Client: The target is a bacterial pyridoxine/pyridoxamine 5'-phosphate oxidase, with this sequence: MASARFPDEVLRQLADEPVIWLATVRQDGQPQVVPVWFLWDGERILIYSLPKSQKVRNIRHNPRVSLHFNSDPWAEHVTRFDGRAEIVPDAPPADRLPAYLQKYREGIAELDMTPEQFAAEYRTLIRVHVERLIHW

The starting design is a 64-residue minibinder: VTDAELDAFLASFRTNPVKVGYYIEGFRAWAARRGLNGDDMTDEQFVAFIRDMLEERAARRRRR

Structure prediction before any mutation:
Amino acid sequence: MASARFPDEVLRQLADEPVIWLATVRQDGQPQVVPVWFLWDGERILIYSLPKSQKVRNIRHNPRVSLHFNSDPWAEHVTRFDGRAEIVPDAPPADRLPAYLQKYREGIAELDMTPEQFAAEYRTLIRVHVERLIHW
Amino acid sequence: VTDAELDAFLASFRTNPVKVGYYIEGFRAWAARRGLNGDDMTDEQFVAFIRDMLEERAARRRRR
Repeated sequence: MASARFPDEVLRQLADEPVIWLATVRQDGQPQVVPVWFLWDGERILIYSLPKSQKVRNIRHNPRVSLHFNSDPWAEHVTRFDGRAEIVPDAPPADRLPAYLQKYREGIAELDMTPEQFAAEYRTLIRVHVERLIHW
Repeated sequence: VTDAELDAFLASFRTNPVKVGYYIEGFRAWAARRGLNGDDMTDEQFVAFIRDMLEERAARRRRR
């Protein structure tokens, strides 16, 4: 889904929000919703993860995902993406993506890590293909 | 790290909740090193993670 078809408010959220909530489904059918760092690259949502994380295992068994930004208490301002995730083979490390570092350099430093240390640990790239936007 | 320092740090998340978003991935690494599921955080685990982080920072400052 091309970014030109998203409202400006959604594009601002994709650029500015540090965290989105990722819903995945365990092999036993249990939904899980966890907060993740992400980058919108103009076409897809990119998430770097530890290789053995539960969300990675969930996606390997079921690629269907949903992503939802924080909203107000009465849900008057909602942005949700439905789509399919893939685990990218031979993914570039996070420190080779300048836009990712620009977004998260301060966050990585708050973890007392260098970008190189972060990229070496969070080696798994989840790439989300957005199929639907729900926004009001 | 004193209990007062820990409490002050944790209280900062109430006044700036966006700050929690910076530490989510740190918690996951901390959890993985302990054989815990970093995608299933409890309040007690998060507090333990923050305490360990602050103690590690204090230890680095003492080595200067």

Where does it sit?

Consultant: Its second helix lies across the target's Pro35, Trp37, Gly107, Glu110 and Tyr122. The following binder loop meets target Val34, Gln54 and Lys55, and arginines on the third helix reach target Glu110 and Asp112. Every structure and binding outcome here is computed rather than measured. We compare each variant with the reference, the best design so far.

Client: What happens with binder Glu25 to Lys plus Asp40 to Lys?

Consultant: Predicted binding is much weaker. Glu25, on the second helix, rests against target Trp37 and Tyr122, with a backbone hydrogen bond to the latter, while loop residue Asp40 grazes target Gln32. The variant has no reliable placement, so I cannot tell which charge reversal matters.

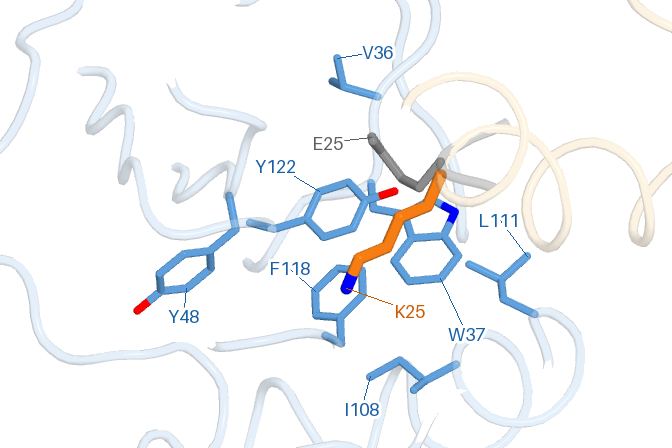
Glu25 to Lys, overlaid on the earlier pose near target Trp37, Phe118 and Tyr122, with the old side chain gray, the new one orange and target residues blue. The close-ups each come from a single predicted structure, whose polar contacts are dashed; only those that persist from model to model count as bonds in the text.

Client: And Glu25 to Trp with Asn37 to His?

Consultant: The pair is predicted to be strongly deleterious, and the pose becomes uncertain. Tryptophan may be too bulky beside the target's rings, or histidine may fail to replace the hydrogen bond from the binder's loop Asn37 to target Gln54.

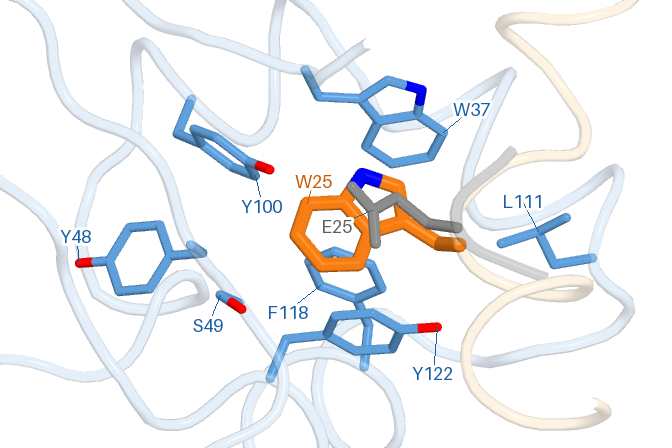
Glu25 to Trp, overlaid on the earlier pose near target Trp37, Tyr48 and Tyr122.

Client: How about Ile24 to Ala, Glu25 to Pro and Arg60 to Glu?

Consultant: Predicted binding is far weaker, with no dependable pose. Any of the three could contribute. Alanine shortens a side chain that touches target Pro35, proline tends to break helices, and glutamate puts a negative charge where Arg60, on the third helix, forms a salt bridge with target Asp112.

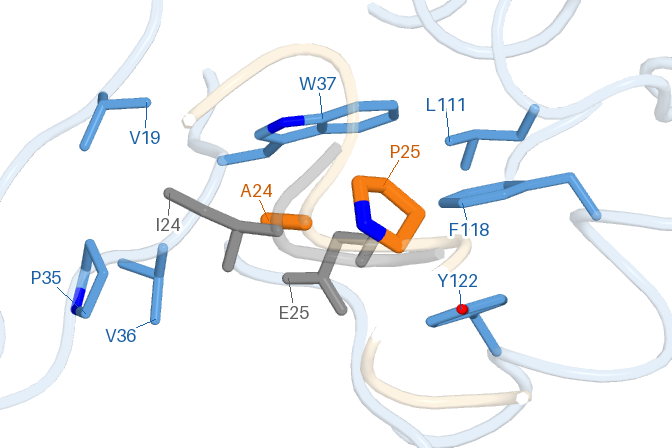
Ile24 to Ala and Glu25 to Pro, overlaid on the earlier pose near target Pro35, Trp37 and Tyr122.

Client: What about Glu25 to Met with Phe49 to Tyr?

Consultant: Predicted binding is stronger, and this becomes the reference. Met25 keeps the contacts with target Trp37 and Tyr122, including the backbone hydrogen bond, and adds Phe118. A flexible, nonpolar chain plausibly suits these aromatic neighbors better than a carboxylate. On the third helix, Tyr49 brushes target Leu111 where Phe49 has no steady contact, so it may share the credit.

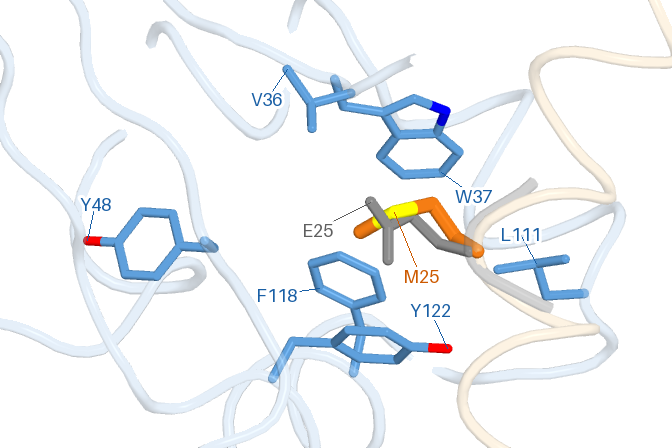
Glu25 to Met among target Trp37, Phe118 and Tyr122.

Client: What does Arg60 to Asn do?

Consultant: It is predicted to be roughly neutral, and the reference stands. Arg60 leans on target Asp112 in the reference, whereas Asn60 makes no lasting contact. That interaction seems dispensable, perhaps because binder Arg57 already pairs with Asp112.

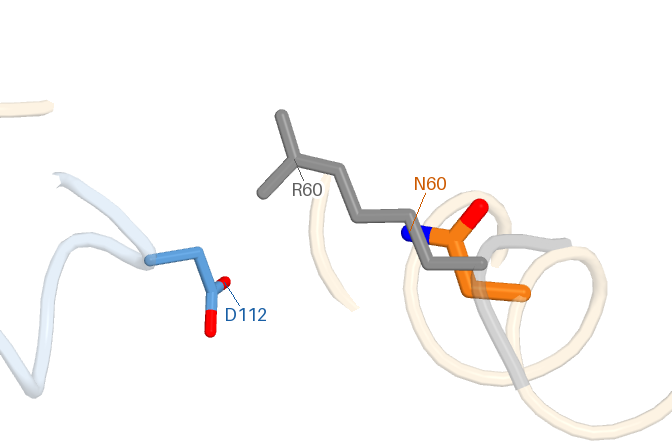
Arg60 to Asn beside target Asp112.

Client: And Tyr23 to Asn?

Consultant: That mutation is predicted to be deleterious. Tyr23, on the second helix, both lies against target Glu110 and hydrogen-bonds to it. Asparagine does neither, probably because it is too short. Binder Met25 picks up target Leu111, but that does not make up the loss.

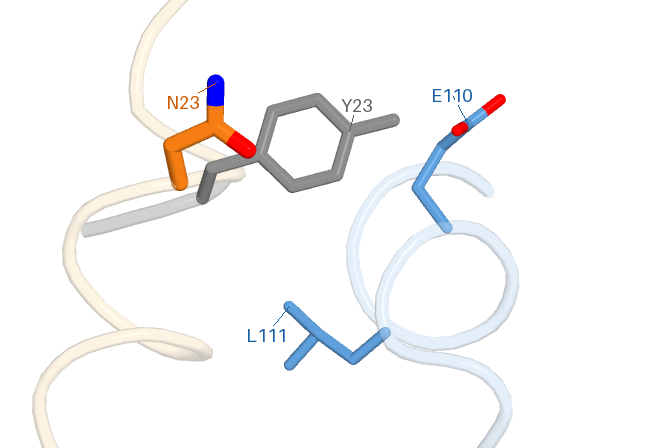
Tyr23 to Asn near target Glu110 and Leu111.

Client: Suppose we combine Arg28 to Tyr, Arg57 to Gln and Arg60 to Tyr?

Consultant: Predicted binding is weaker. On the second helix, Tyr28 preserves the hydrogen bond to the backbone of target Pro35 and removes a positive charge near target Lys55. However, Gln57 only skims target Asp112, losing the salt bridge there and the hydrogen bond to Glu110's backbone, and Tyr60 has no steady partner. Since replacing Arg60 alone changes little, I suspect the loss of Arg57, though it is not isolated.

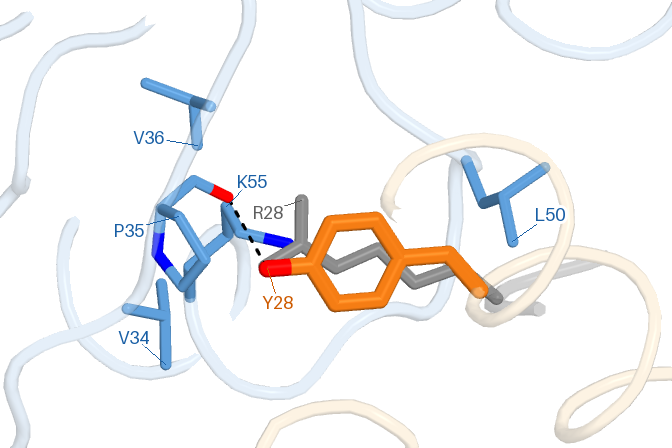
Arg28 to Tyr near target Val34, Pro35 and Lys55.

Client: How does Met25 to Asn fare?

Consultant: It is predicted to be deleterious. Asn25 touches the same target Trp37, Phe118 and Tyr122 and keeps the backbone hydrogen bond. Elsewhere, binder Arg57 gains a salt bridge with target Glu110, while binder Arg33 loses one with Glu121. The contacts do not clearly explain the result, but a short polar amide probably suits those rings less well than methionine.

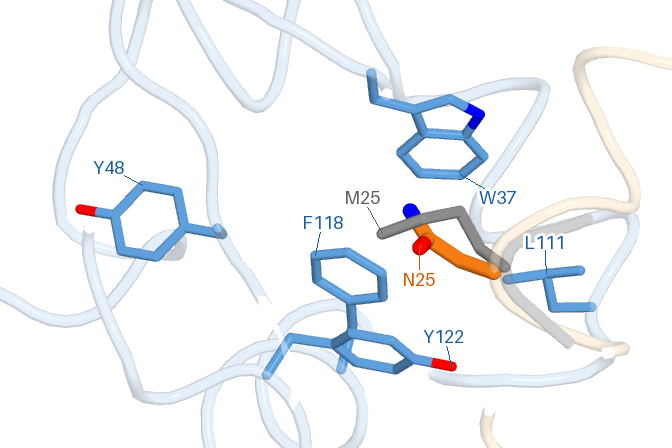
Met25 to Asn among target Trp37, Phe118 and Tyr122.

Client: What about Tyr23 to Met with Met25 to Trp?

Consultant: Predicted binding is much weaker, and the placement is unreliable. Methionine lacks the hydroxyl that Tyr23 can offer target Glu110. Trp25 has now appeared in two poor variants, which suggests crowding, though it has a companion mutation each time.

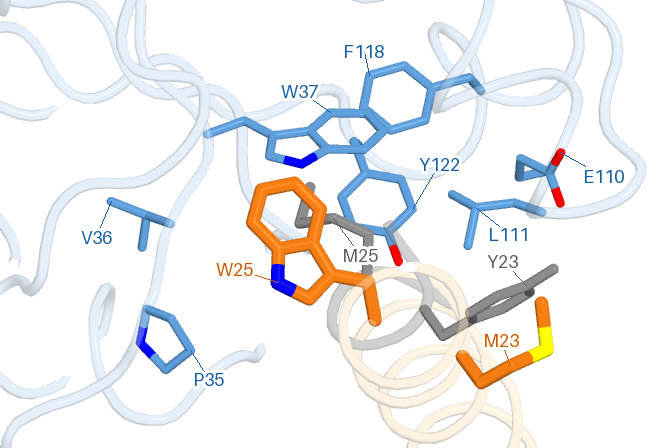
Tyr23 to Met and Met25 to Trp near target Trp37, Glu110 and Tyr122.

Client: And Gly21 to Tyr?

Consultant: This one is predicted to be beneficial and is carried forward as the reference. Gly21, on the second helix, offers only a backbone hydrogen bond to target Trp37. Tyrosine keeps it, settles against target Val19 and hydrogen-bonds to Asn70, while binder Tyr22 gains contact with Trp37. The ring seems to fill unused space, with a polar partner within reach.

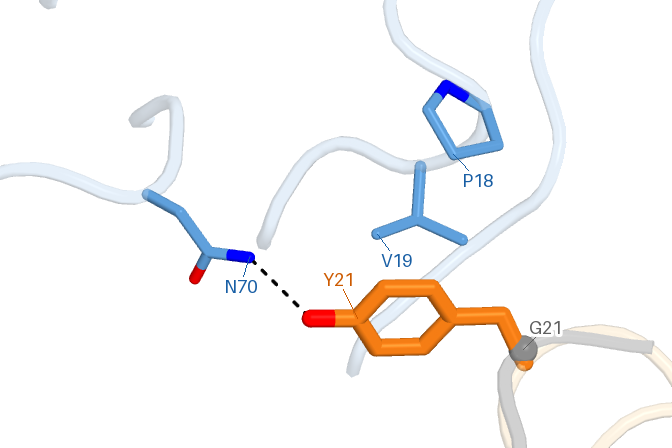
Gly21 to Tyr beside target Pro18, Val19 and Asn70.

Client: What comes of Tyr21 to Trp with Tyr23 to Gly?

Consultant: Predicted binding is far weaker. The new tryptophan touches the target's Val19, Pro35 and its own Trp21, but the hydrogen bonds to target Trp37 and Asn70 disappear. Gly23 gives up target Glu110 and may loosen the helix. Binder Asn37 also loses its bond to target Gln54, although Met25 gains Leu111. Added nonpolar contact apparently cannot offset these losses.

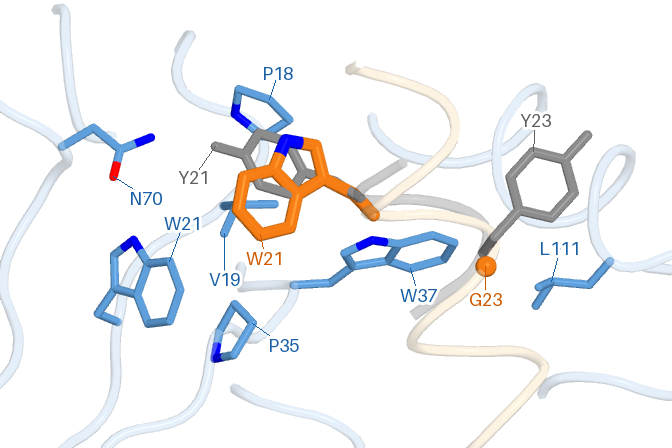
Binder Tyr21 to Trp and Tyr23 to Gly near target Val19, Trp21, Pro35 and Asn70.

Client: How about Tyr22 to Glu?

Consultant: On its own, it is predicted to be severely deleterious, leaving no trustworthy pose. Tyr22, on the second helix, spreads over target Trp37, Glu106, Gly107 and Glu110. Glutamate removes that broad ring and would put a negative charge beside two others, a likely mismatch in both shape and charge.

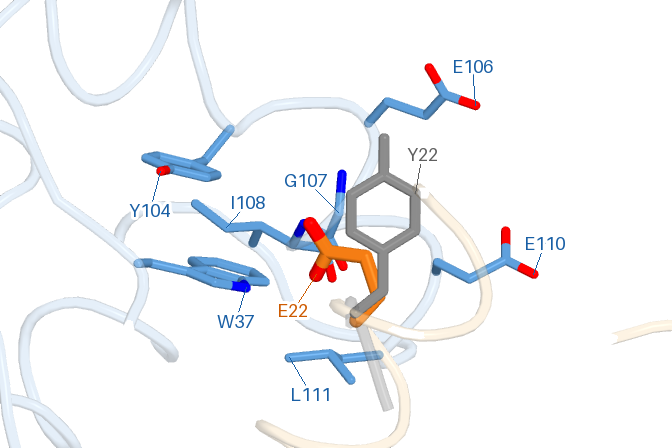
Tyr22 to Glu, overlaid on the earlier pose near target Trp37, Glu106, Gly107 and Glu110.

Client: And Tyr22 to Trp with Met25 to Lys?

Consultant: Predicted binding is much weaker, again without a settled pose. Trp22 enlarges the ring but stays aromatic, whereas Lys25 would bring a charge among target Trp37, Phe118 and Tyr122. Both variants with Lys25 fare badly, so it is the likelier cause, but this pair cannot separate the two.

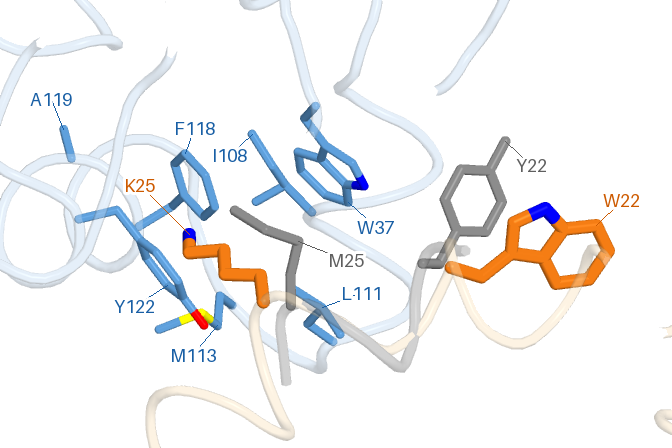
Tyr22 to Trp and Met25 to Lys, overlaid on the earlier pose near target Trp37, Phe118 and Tyr122.

Client: What about Lys19 to Glu, Asp39 to Tyr and Arg60 to Lys?

Consultant: Together they are predicted to be highly deleterious, and the binder's position is uncertain. Loop residue Asp39 nestles against target Val34, Gln54 and Lys55, hydrogen-bonds to the backbone of the last two and forms a salt bridge with Lys55. Tyrosine is unlikely to reproduce that network. Lys19, on the second helix, lightly touches target Glu110, so glutamate there could add repulsion. Lys60 is a conservative change.

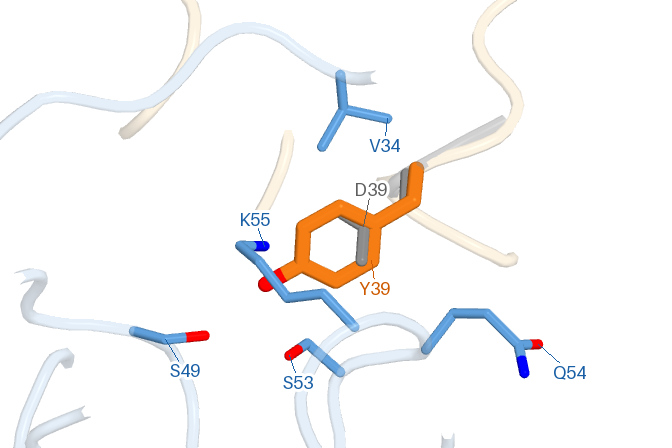
Asp39 to Tyr, overlaid on the earlier pose near target Val34, Gln54 and Lys55.

Client: How does Tyr21 to Ile with Asp39 to Ser turn out?

Consultant: Predicted binding is far weaker, and no convincing pose emerges. Isoleucine's side chain cannot hydrogen-bond to target Asn70, and serine has no charge to pair with target Lys55. Either loss could be responsible.

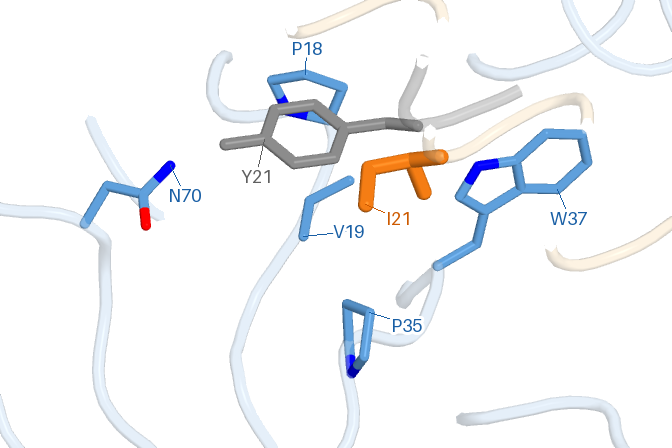
Tyr21 to Ile near target Val19, Trp37 and Asn70.

Client: What about Pro17 to Arg, Tyr22 to Trp and Ala32 to Asp?

Consultant: The combination is predicted to be beneficial and becomes the reference. All three lie on the second helix. Trp22 retains target Trp37, Gly107 and Glu110, drops Glu106, and adds Pro18 and Tyr104, as suits a larger ring. Asp32 sits against target Leu50, which alanine only grazes. Neither proline nor arginine at 17 holds a target contact. No single mutation can take the credit, but Trp22 is evidently tolerated, which casts more suspicion on Lys25 in the earlier pair.

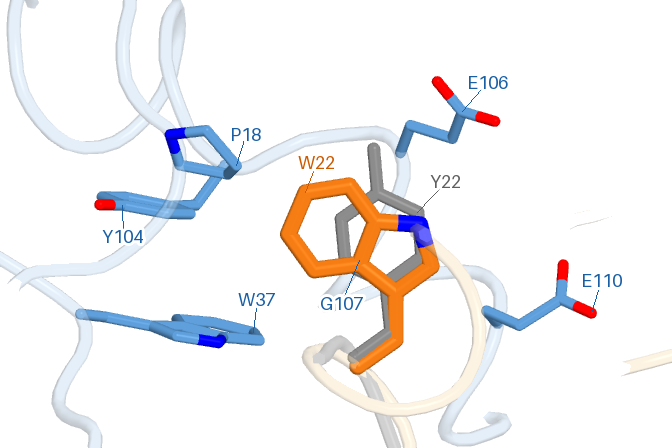
Tyr22 to Trp among target Pro18, Trp37, Tyr104 and Glu110.

Client: Which design is best overall?

Consultant: That last variant, with a confidently modelled interface and much stronger predicted binding than the start. It carries Pro17 to Arg, Gly21 to Tyr, Tyr22 to Trp, Glu25 to Met, Ala32 to Asp and Phe49 to Tyr: VTDAELDAFLASFRTNRVKVYWYIMGFRAWADRRGLNGDDMTDEQFVAYIRDMLEERAARRRRR

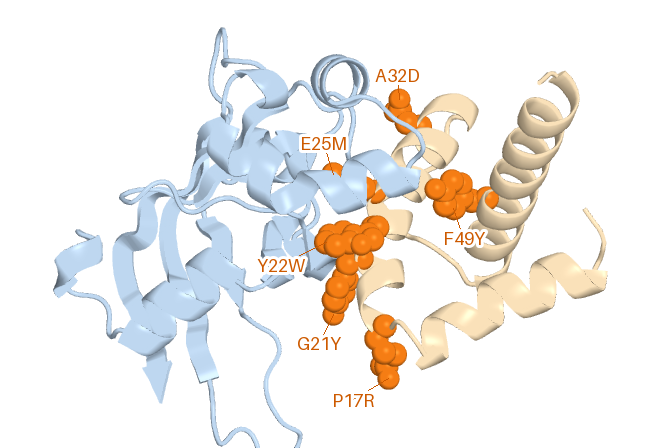
The final complex, with the target pale blue, the binder pale orange and side chains that differ from the start as orange spheres.

Client: So what does this target want from a binder?

Consultant: The predictions favor a helix that surrounds target Trp37 with aromatic and nonpolar side chains. That means tyrosine at binder 21 to reach target Val19 and Asn70, a broad ring at 22 over target Gly107, tyrosine at 23 for target Glu110, and methionine at 25 among target Trp37, Phe118 and Tyr122.

Around that core, they favor keeping binder Asp39 for target Lys55 and binder Arg57 for target Asp112, although both are only changed alongside other residues. Binder Arg60 looks optional.

They disfavor glutamate at binder 22 and asparagine at 23 or 25. Lysine, tryptophan and proline at 25 are also best avoided, on the less direct evidence of combined mutations.